# Nanobody design against a Bacteroidota response regulatory domain-containing protein

Target sequence: MIPIAMCIDDDPIVLMLNDLILKEQFFCDQLIKLDKAEFALDYFRQQTTLPSSDWSLPNIIFLDINMPVMDGWEFLEIFTKEFTQFHDKIKVVILSSSVNPADLELAKNHPLVINFIPKPIGETELENLKKHESIAAFF

Starting nanobody (numbered sequentially, as is the target): QVQLAESGGGLVQPGGSLRLSCSASGGDIKIRMMGWYRQAPGKQRELVASIFFWASGITNYADSVKGRFTISRDNVEKRVYLEMNNLKPEDTAVYYCNAVIDRTQYWGQGTQVTVSS

Predicted complex (target, then binder):
Amino acid sequence: MIPIAMCIDDDPIVLMLNDLILKEQFFCDQLIKLDKAEFALDYFRQQTTLPSSDWSLPNIIFLDINMPVMDGWEFLEIFTKEFTQFHDKIKVVILSSSVNPADLELAKNHPLVINFIPKPIGETELENLKKHESIAAFF
Amino acid sequence: QVQLAESGGGLVQPGGSLRLSCSASGGDIKIRMMGWYRQAPGKQRELVASIFFWASGITNYADSVKGRFTISRDNVEKRVYLEMNNLKPEDTAVYYCNAVIDRTQYWGQGTQVTVSS
Repeated sequence: MIPIAMCIDDDPIVLMLNDLILKEQFFCDQLIKLDKAEFALDYFRQQTTLPSSDWSLPNIIFLDINMPVMDGWEFLEIFTKEFTQFHDKIKVVILSSSVNPADLELAKNHPLVINFIPKPIGETELENLKKHESIAAFF
Repeated sequence: QVQLAESGGGLVQPGGSLRLSCSASGGDIKIRMMGWYRQAPGKQRELVASIFFWASGITNYADSVKGRFTISRDNVEKRVYLEMNNLKPEDTAVYYCNAVIDRTQYWGQGTQVTVSS
């Protein structure tokens, strides 16, 4: 299991379902659930106040695109600019309720994004993620 | 409503250089990414280079063009450039401007680049 994953989604039902499937598939030891992108930025800003040996960073962020106020792409823009020291430690999986060609294009070209998954997250998608070189050693 | 205008294609000899330009126009538009794809006869359209219009300006290049092509942007003019140096016959293709504006993808009409001795 990876030590930490994070889910960012404004829908509390989606957060609950993701928690259940990630637990059932033994994906992570801890899941950080956040219902606003701003709370995720605050989490990472707090980490920057600590020595790197004390960082508590998710290995994977499951990032919803469609959120009010700050959407998933706006979050990723800020995250990528402000937290360059985390880029080698954190990978992003984009979650979407539908497949949009523009979202796929952005995901394909972003260096931190390793997958694009239509919601809901299923067993097959998680088995494929477990094979990614950044986290495969945990499984 | 959104229009992409491409320029800069043409005929050059091997080892030559060209500069492609593409501008996005239409109201108050939020560009997330622009880039260039190319399609040679009988081949699939392939990514050449892309650049995010975010402050970080992350770029991506096809392996075949790394070190020879440089993508750049002008956020104020809503424009992307492709500097193509040390051109080879295999670079011959129609080059298409691509833009992701908000959550919609747009394509230019294409501009021909021909590298021939």

All structures and binding effects described here are inferred by computation, not observed in experiments.

## Round 1: I58T/T104M/Q105F

The nanobody's Ile58, in CDR2, rests against the target's Thr80 and Pro111. In CDR3, Gln105 contacts the target's Ala102, which Thr104 only grazes. Modeling I58T/T104M/Q105F suggests much poorer binding, so the starting sequence remains the working design. The variant has no reliable placement on the target, and the loss cannot be assigned to any one mutation.

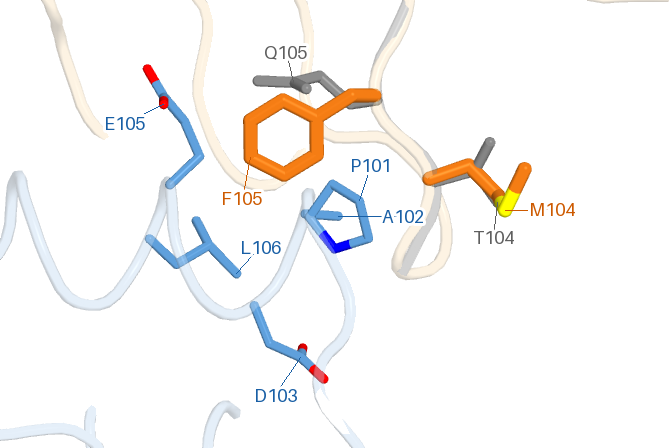
Q105F and T104M overlaid on the earlier pose near target Pro101, Ala102 and Glu105, with old side chains gray, new ones orange and target residues blue. Each close-up shows one of several predicted models, with close polar atoms joined by dashes; the text counts only contacts that most of the models share.

## Round 2: T104S/Q105L

The same CDR3 pair beside the target's Ala102 changes, with Thr104 shortened to serine and Gln105 made nonpolar. The predicted binding verdict is favorable, and the variant becomes the working design.

Ser104 remains peripheral, while Leu105 spreads across the target's Pro101, Ala102 and Glu105. The nanobody's Asn98 also gains a hydrogen bond to target Glu105. Leucine's wider coverage of this helix is a plausible cause, though the mutations are not tested separately.

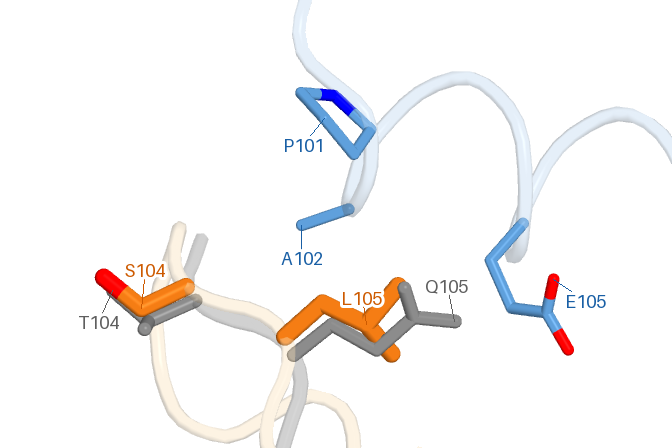
Q105L and T104S beside target Pro101, Ala102 and Glu105.

## Round 3: V100L

Val100, in CDR3, sits against the target's Ala102, Glu105 and Leu106. V100L is predicted to be very unfavorable for binding and is dropped. The model finds no convincing arrangement of the complex. Leucine keeps the hydrophobic character but reaches farther, so the site may be a close fit for valine's compact shape.

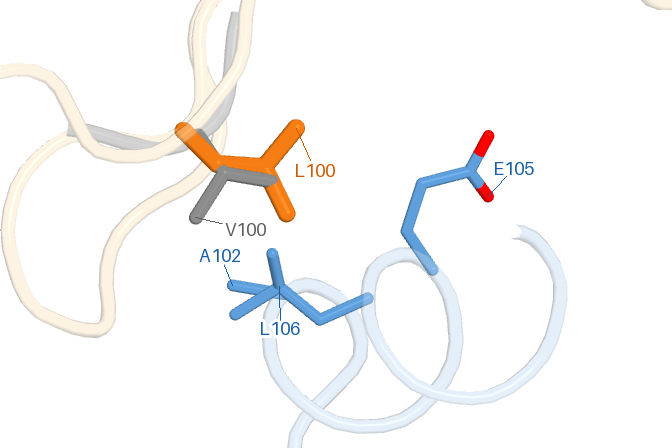
V100L with target Ala102, Glu105 and Leu106.

## Round 4: M33N/A55H/S104P

Met33, in CDR1, lies across the target's Glu105, Leu106 and Asn109. Ala55, in CDR2, brushes target Glu77, and Ser104 brushes target Ala102. Together, M33N/A55H/S104P are expected to make the binder far inferior to the working design.

Asn33 reaches only Leu106, His55 meets the target's Lys81, and Pro104 stays marginal. The nanobody's Arg103 loses its backbone hydrogen bond to target Asn100 and its salt bridge to target Asp103. Lost methionine packing or a proline-constrained CDR3 could each contribute.

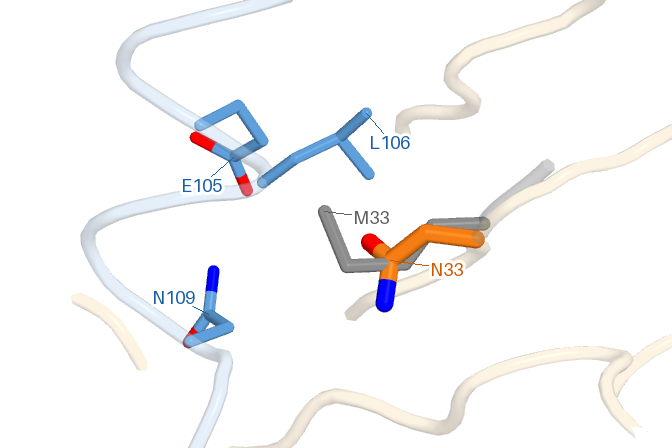
M33N with target Glu105, Leu106 and Asn109.

## Round 5: L105Y

The nanobody's Leu105 covers the target's Pro101, Ala102 and Glu105. In the model, L105Y appears to impair binding severely, and leucine stays. Tyr105 still contacts Ala102 and Glu105 and adds a hydrogen bond to the glutamate, but it loses Pro101. A flat ring probably fits this patch less well than a branched aliphatic chain, and an exposed hydrogen bond may offer little compensation.

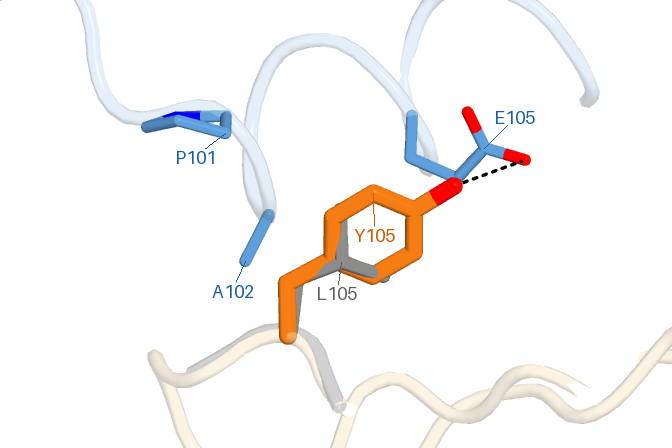
L105Y with target Pro101, Ala102 and Glu105.

## Round 6: W54R

Trp54, in CDR2, leans on the target's Trp73, Glu77 and His110. The W54R variant is compared with the working design, and its predicted binding is much worse. No dependable pose emerges. Although the nearby glutamate might seem a natural partner, a long, charged side chain may be hard to accommodate in this part of the loop.

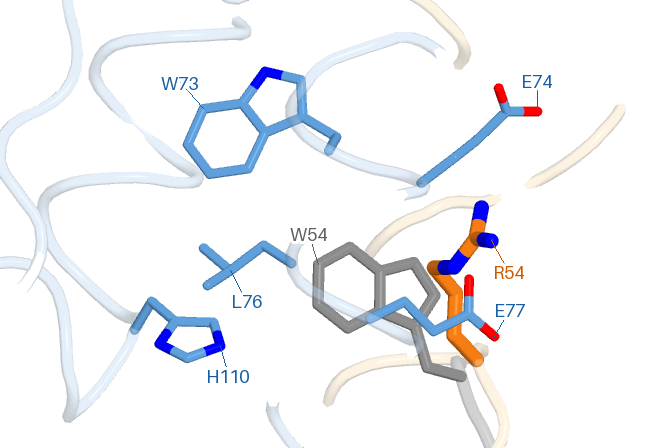
W54R overlaid on the earlier pose near target Trp73, Glu74, Glu77 and His110.

## Round 7: S104R

The nanobody's Ser104 makes only glancing contact with the target's Ala102. Modeling S104R suggests essentially unchanged binding, and serine is retained. Arg104 has the same faint contact, so its added length and charge probably point into solvent.

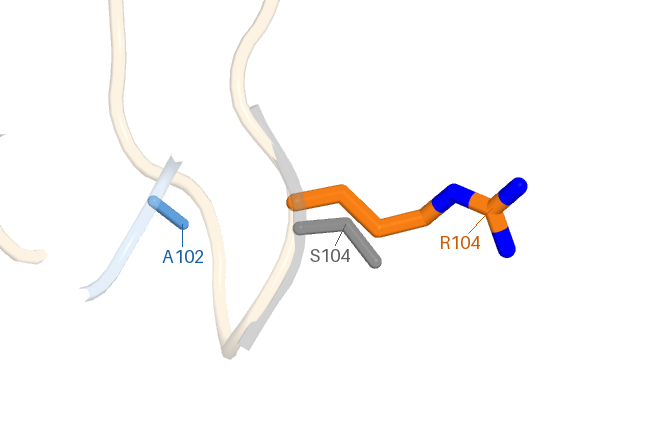
S104R beside target Ala102.

## Round 8: R32K/S50R/L105R

Arg32, in CDR1, forms a salt bridge with the target's Asp71 and lies against its Trp73 and Leu106. Ser50, in CDR2, hydrogen-bonds to target Asn109, and Leu105 covers target Pro101, Ala102 and Glu105. For R32K/S50R/L105R, the computed binding verdict is strongly unfavorable, and none is kept.

The variant cannot be placed with confidence. Lysine lacks arginine's flat guanidinium group, Arg50 may crowd a site occupied by a small residue, and Arg105 puts charge on a largely nonpolar patch. Any of these could be responsible.

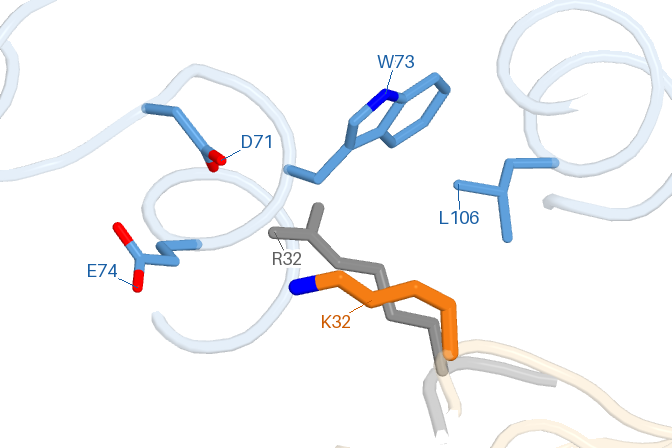
R32K overlaid on the earlier pose near target Asp71, Trp73, Glu74 and Leu106.

## Round 9: A55D

The nanobody's Ala55 lightly touches the target's Glu77. A55D is predicted to be roughly neutral for binding and is not adopted. Asp55 contacts the target's Lys81 and forms a salt bridge with it. The cost of stripping water from both charges, or the nearness of Glu77, may cancel the benefit.

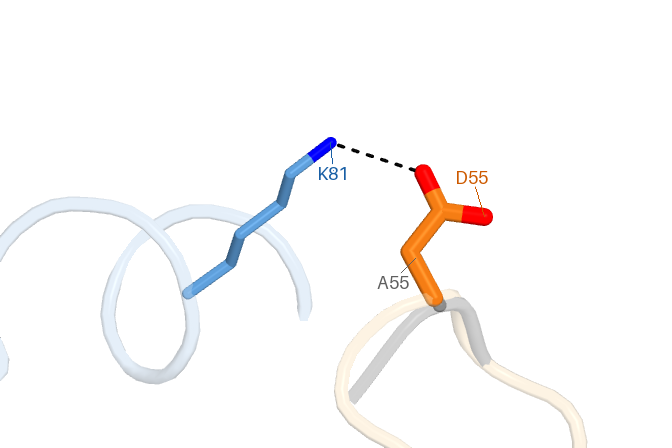
A55D beside target Lys81.

## Round 10: V100D/R103H

In CDR3, Val100 contacts the target's Ala102, Glu105 and Leu106, while Arg103 makes a backbone hydrogen bond to target Asn100 and a salt bridge to target Asp103. V100D/R103H is expected to leave the binder far inferior to the working design.

The nanobody adopts a different pose, with Asp100 hydrogen-bonded to the target's Asn100 and His103 against its Asn66. Giving up both a hydrophobic contact and a charge pair probably undermines the original arrangement.

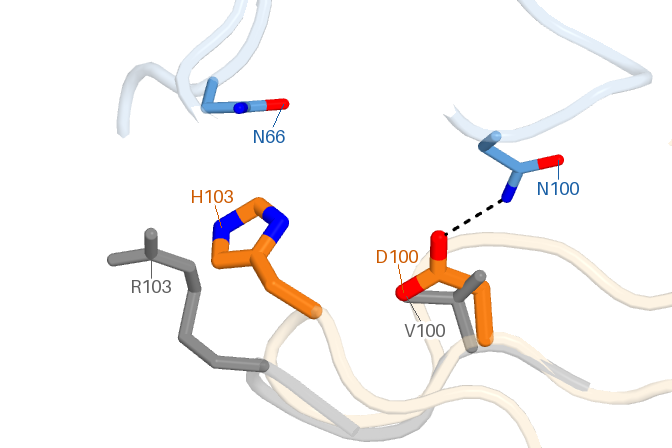
R103H and V100D near target Asn66 and Asn100, with the old binder overlaid on the new pose.

## Round 11: V100K

The nanobody's Val100, nestled against target Ala102, Glu105 and Leu106, now becomes lysine. As modeled, V100K appears to impair binding greatly. It yields no trustworthy pose and is discarded. With leucine and the aspartate-containing variant also faring poorly, this position seems to need a side chain that is both small and nonpolar.

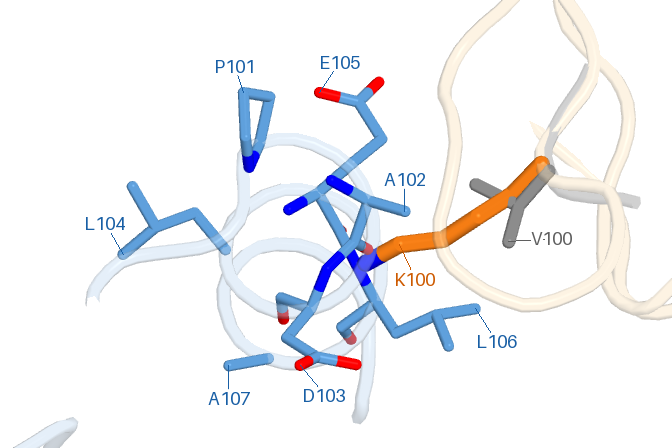
V100K overlaid on the earlier pose along target residues Pro101 to Ala107.

## Round 12: I31V/A55P/I58V

Ile31, in CDR1, has no persistent target contact. In CDR2, Ala55 skims the target's Glu77 and Ile58 rests on its Pro111. Compared with the working design, I31V/A55P/I58V is predicted to bind better, and all three mutations carry forward.

Val31 stays clear of the target and Val58 keeps the Pro111 contact. Pro55 settles against target Glu77, Ile78 and Lys81. The nanobody's Phe52 and Ser56 now touch Glu77, Ser56 with a hydrogen bond, while Trp54 lets go of it. Proline may hold CDR2 in a shape that suits this helix, but its effect is not isolated.

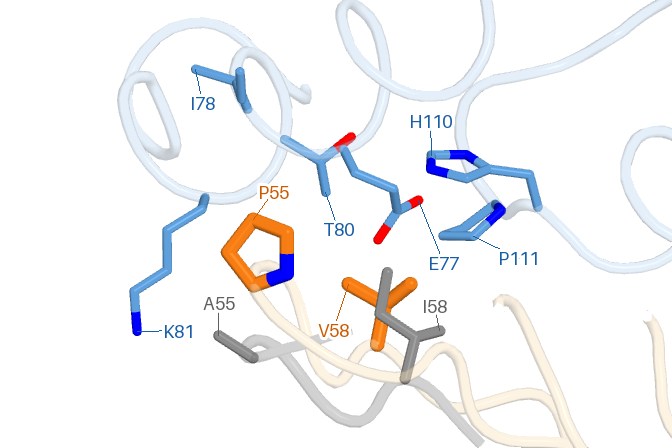
I58V and A55P among target Glu77, Ile78, Thr80, Lys81, His110 and Pro111.

## Round 13: N98D/R103G

In CDR3, Asn98 hydrogen-bonds to the target's Glu105. Arg103 hydrogen-bonds to target Asn66 and pairs with target Asp103. Modeling N98D/R103G suggests far poorer binding, and both are rejected.

No well-defined complex results. Aspartate would face another negative charge, and glycine removes the arginine's side-chain interactions while loosening the loop. Both changes seem ill suited to this acidic surface.

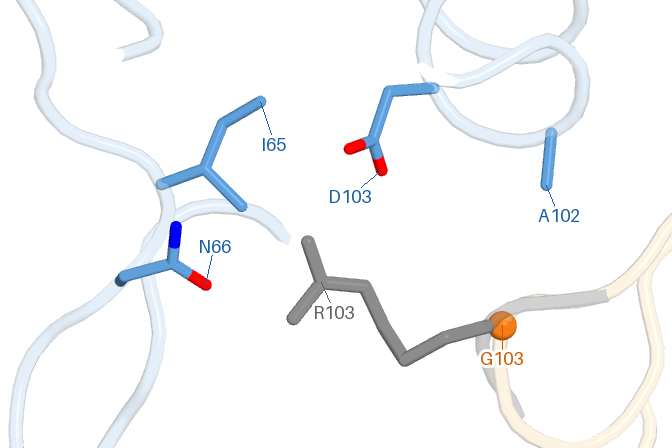
R103G overlaid on the earlier pose near target Ile65, Asn66, Ala102 and Asp103.

## Round 14: P55Q/S56H

The nanobody's Pro55 contacts target Glu77, Ile78 and Lys81. Ser56 hydrogen-bonds to Glu77 and sits against it and target Thr80. The predicted verdict on P55Q/S56H is very unfavorable, so the working design stands.

Gln55 keeps Glu77 and Lys81 and makes a backbone hydrogen bond to Glu77, but His56 touches only Lys81. The nanobody's Trp54 returns to target Trp73 and Glu77, and Phe52 loses Glu77. The larger residues seem to undo the close fit of CDR2.

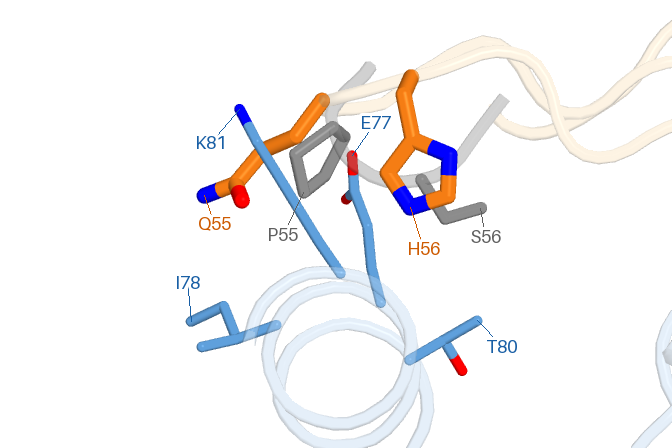
P55Q and S56H with target Glu77, Ile78, Thr80 and Lys81.

## Round 15: R32V

The nanobody's Arg32 pairs with the target's Asp71 and lies against its Leu106. R32V is computed to be highly unfavorable for binding and is not kept.

Val32 loses the salt bridge and scarcely reaches Leu106. The pose shifts, separating the nanobody's Lys30 from target Glu74, Phe52 from target Glu77, and Pro55 from target Ile78. Arg32 therefore appears to position both CDR1 and CDR2.

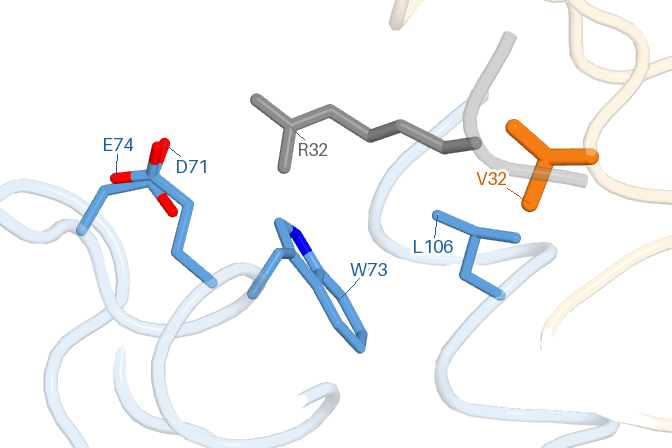
R32V with target Asp71, Trp73, Glu74 and Leu106.

## Round 16: W54G

In the current working design, the nanobody's Trp54 has no consistent contact with the target. W54G is expected to make the binder superior, and the variant becomes the new working design.

Gly54 and Ser56 each gain a backbone hydrogen bond to the target's Glu77, although Pro55 loses target Ile78. Removing an idle side chain probably lets the backbone turn toward the glutamate. Arginine, tried before Pro55 was present, would not offer that freedom.

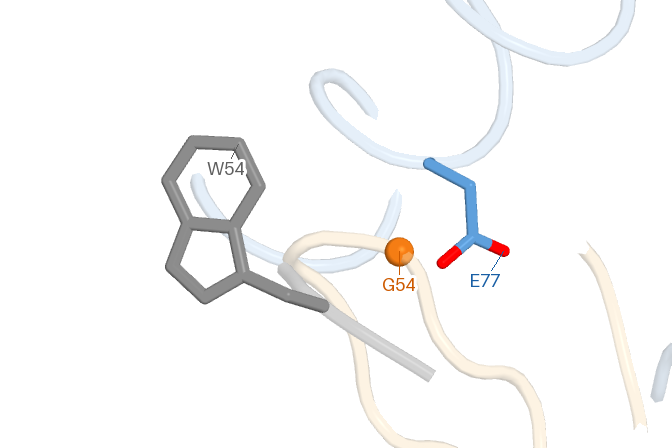
W54G beside target Glu77.

## Round 17: R32T/G54S/P55N

The nanobody's Arg32 engages target Asp71, Trp73 and Leu106. Gly54 bonds to target Glu77 through its backbone, and Pro55 rests on Glu77 and Lys81. In the model, R32T/G54S/P55N appears to weaken binding sharply, and it is set aside.

Thr32 retains only Leu106. Ser54 and the Asn55 backbone hydrogen-bond to Glu77, but the nanobody's Phe52 and Ser56 lose their packing against it, and the salt bridge from Lys30 to target Glu74 disappears. The resemblance to R32V points toward the missing arginine, though the CDR2 mutations may add to the loss.

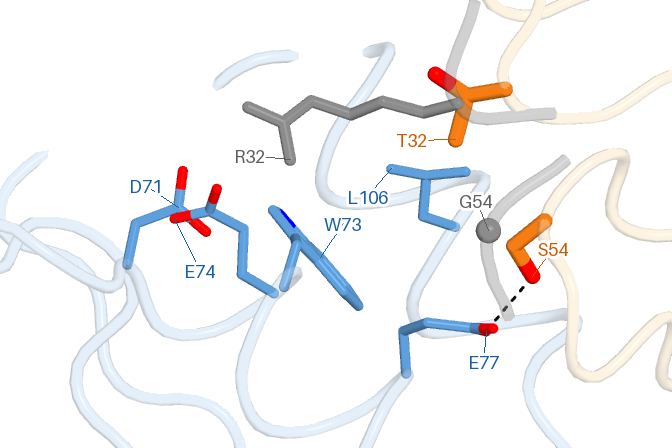
R32T and G54S with target Asp71, Trp73, Glu74, Glu77 and Leu106.

## Round 18: S56T

The nanobody's Ser56 hydrogen-bonds to target Glu77 through both backbone and side chain, and nestles against Glu77 and Thr80. Against the working design, the S56T variant's predicted binding is much worse, so serine stays.

Thr56 preserves the hydrogen bonding but contacts target Lys81 instead of Thr80. The nanobody's Phe52 loses Glu77, and Lys30 loses its salt bridge to target Glu74. The added methyl group may nudge a tightly fitted loop enough to disturb neighboring contacts.

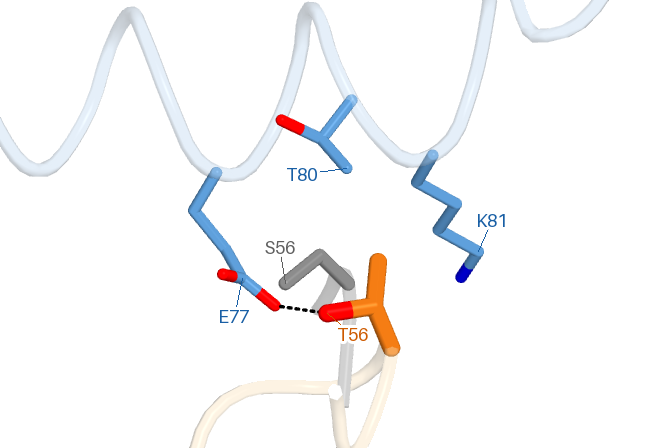
S56T with target Glu77, Thr80 and Lys81.

## Final design

The best design comes from round 16 and carries I31V/W54G/A55P/I58V/T104S/Q105L. It has a confidently modeled interface and is predicted to bind far better than the starting nanobody.

Final sequence: QVQLAESGGGLVQPGGSLRLSCSASGGDIKVRMMGWYRQAPGKQRELVASIFFGPSGVTNYADSVKGRFTISRDNVEKRVYLEMNNLKPEDTAVYYCNAVIDRSLYWGQGTQVTVSS

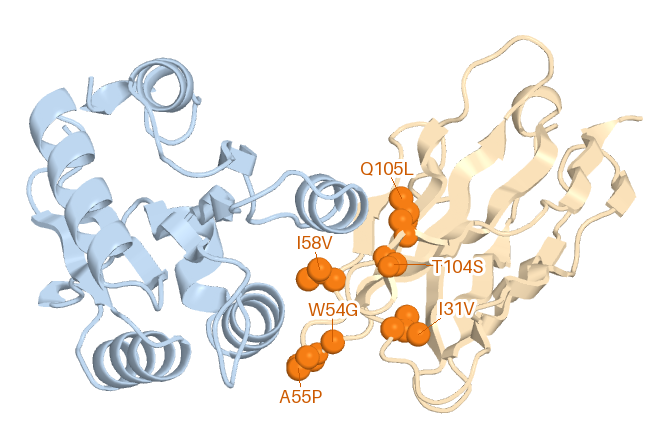
The whole final complex, with the target pale blue, the binder pale orange and side chains that differ from the start shown as orange spheres.

## What the target wants from a binder

Along the target helix spanning Pro101 to Asn109, the predictions favor nonpolar side chains of closely matched size: the binder's Met33 and Phe52 over Leu106 and Asn109, Val100 beside Ala102 and Leu106, and Leu105 reaching Pro101. The binder's Tyr37 and Asn98 hydrogen-bond to target Glu105, and Ser50 and Asn60 to target Asn109, though none is tested alone.

At the acidic edge, the models favor positive partners: the binder's Arg32 for target Asp71, Lys30 for Glu74, and Arg103 for Asp103. The evidence is most direct for Arg32. Around target Glu77, they favor a compact CDR2 turn of Gly54, Pro55 and Ser56 that presents backbone and hydroxyl hydrogen bonds, with Val58 against target Pro111 nearby.

The predictions argue against longer or charged residues at binder position 100, tyrosine at 105, arginine at 54, anything larger than serine at 56, and the loss of Arg32. Position 104 appears more tolerant. An added salt bridge or hydrogen bond, as with Asp55 or Tyr105, is not by itself enough to improve predicted binding.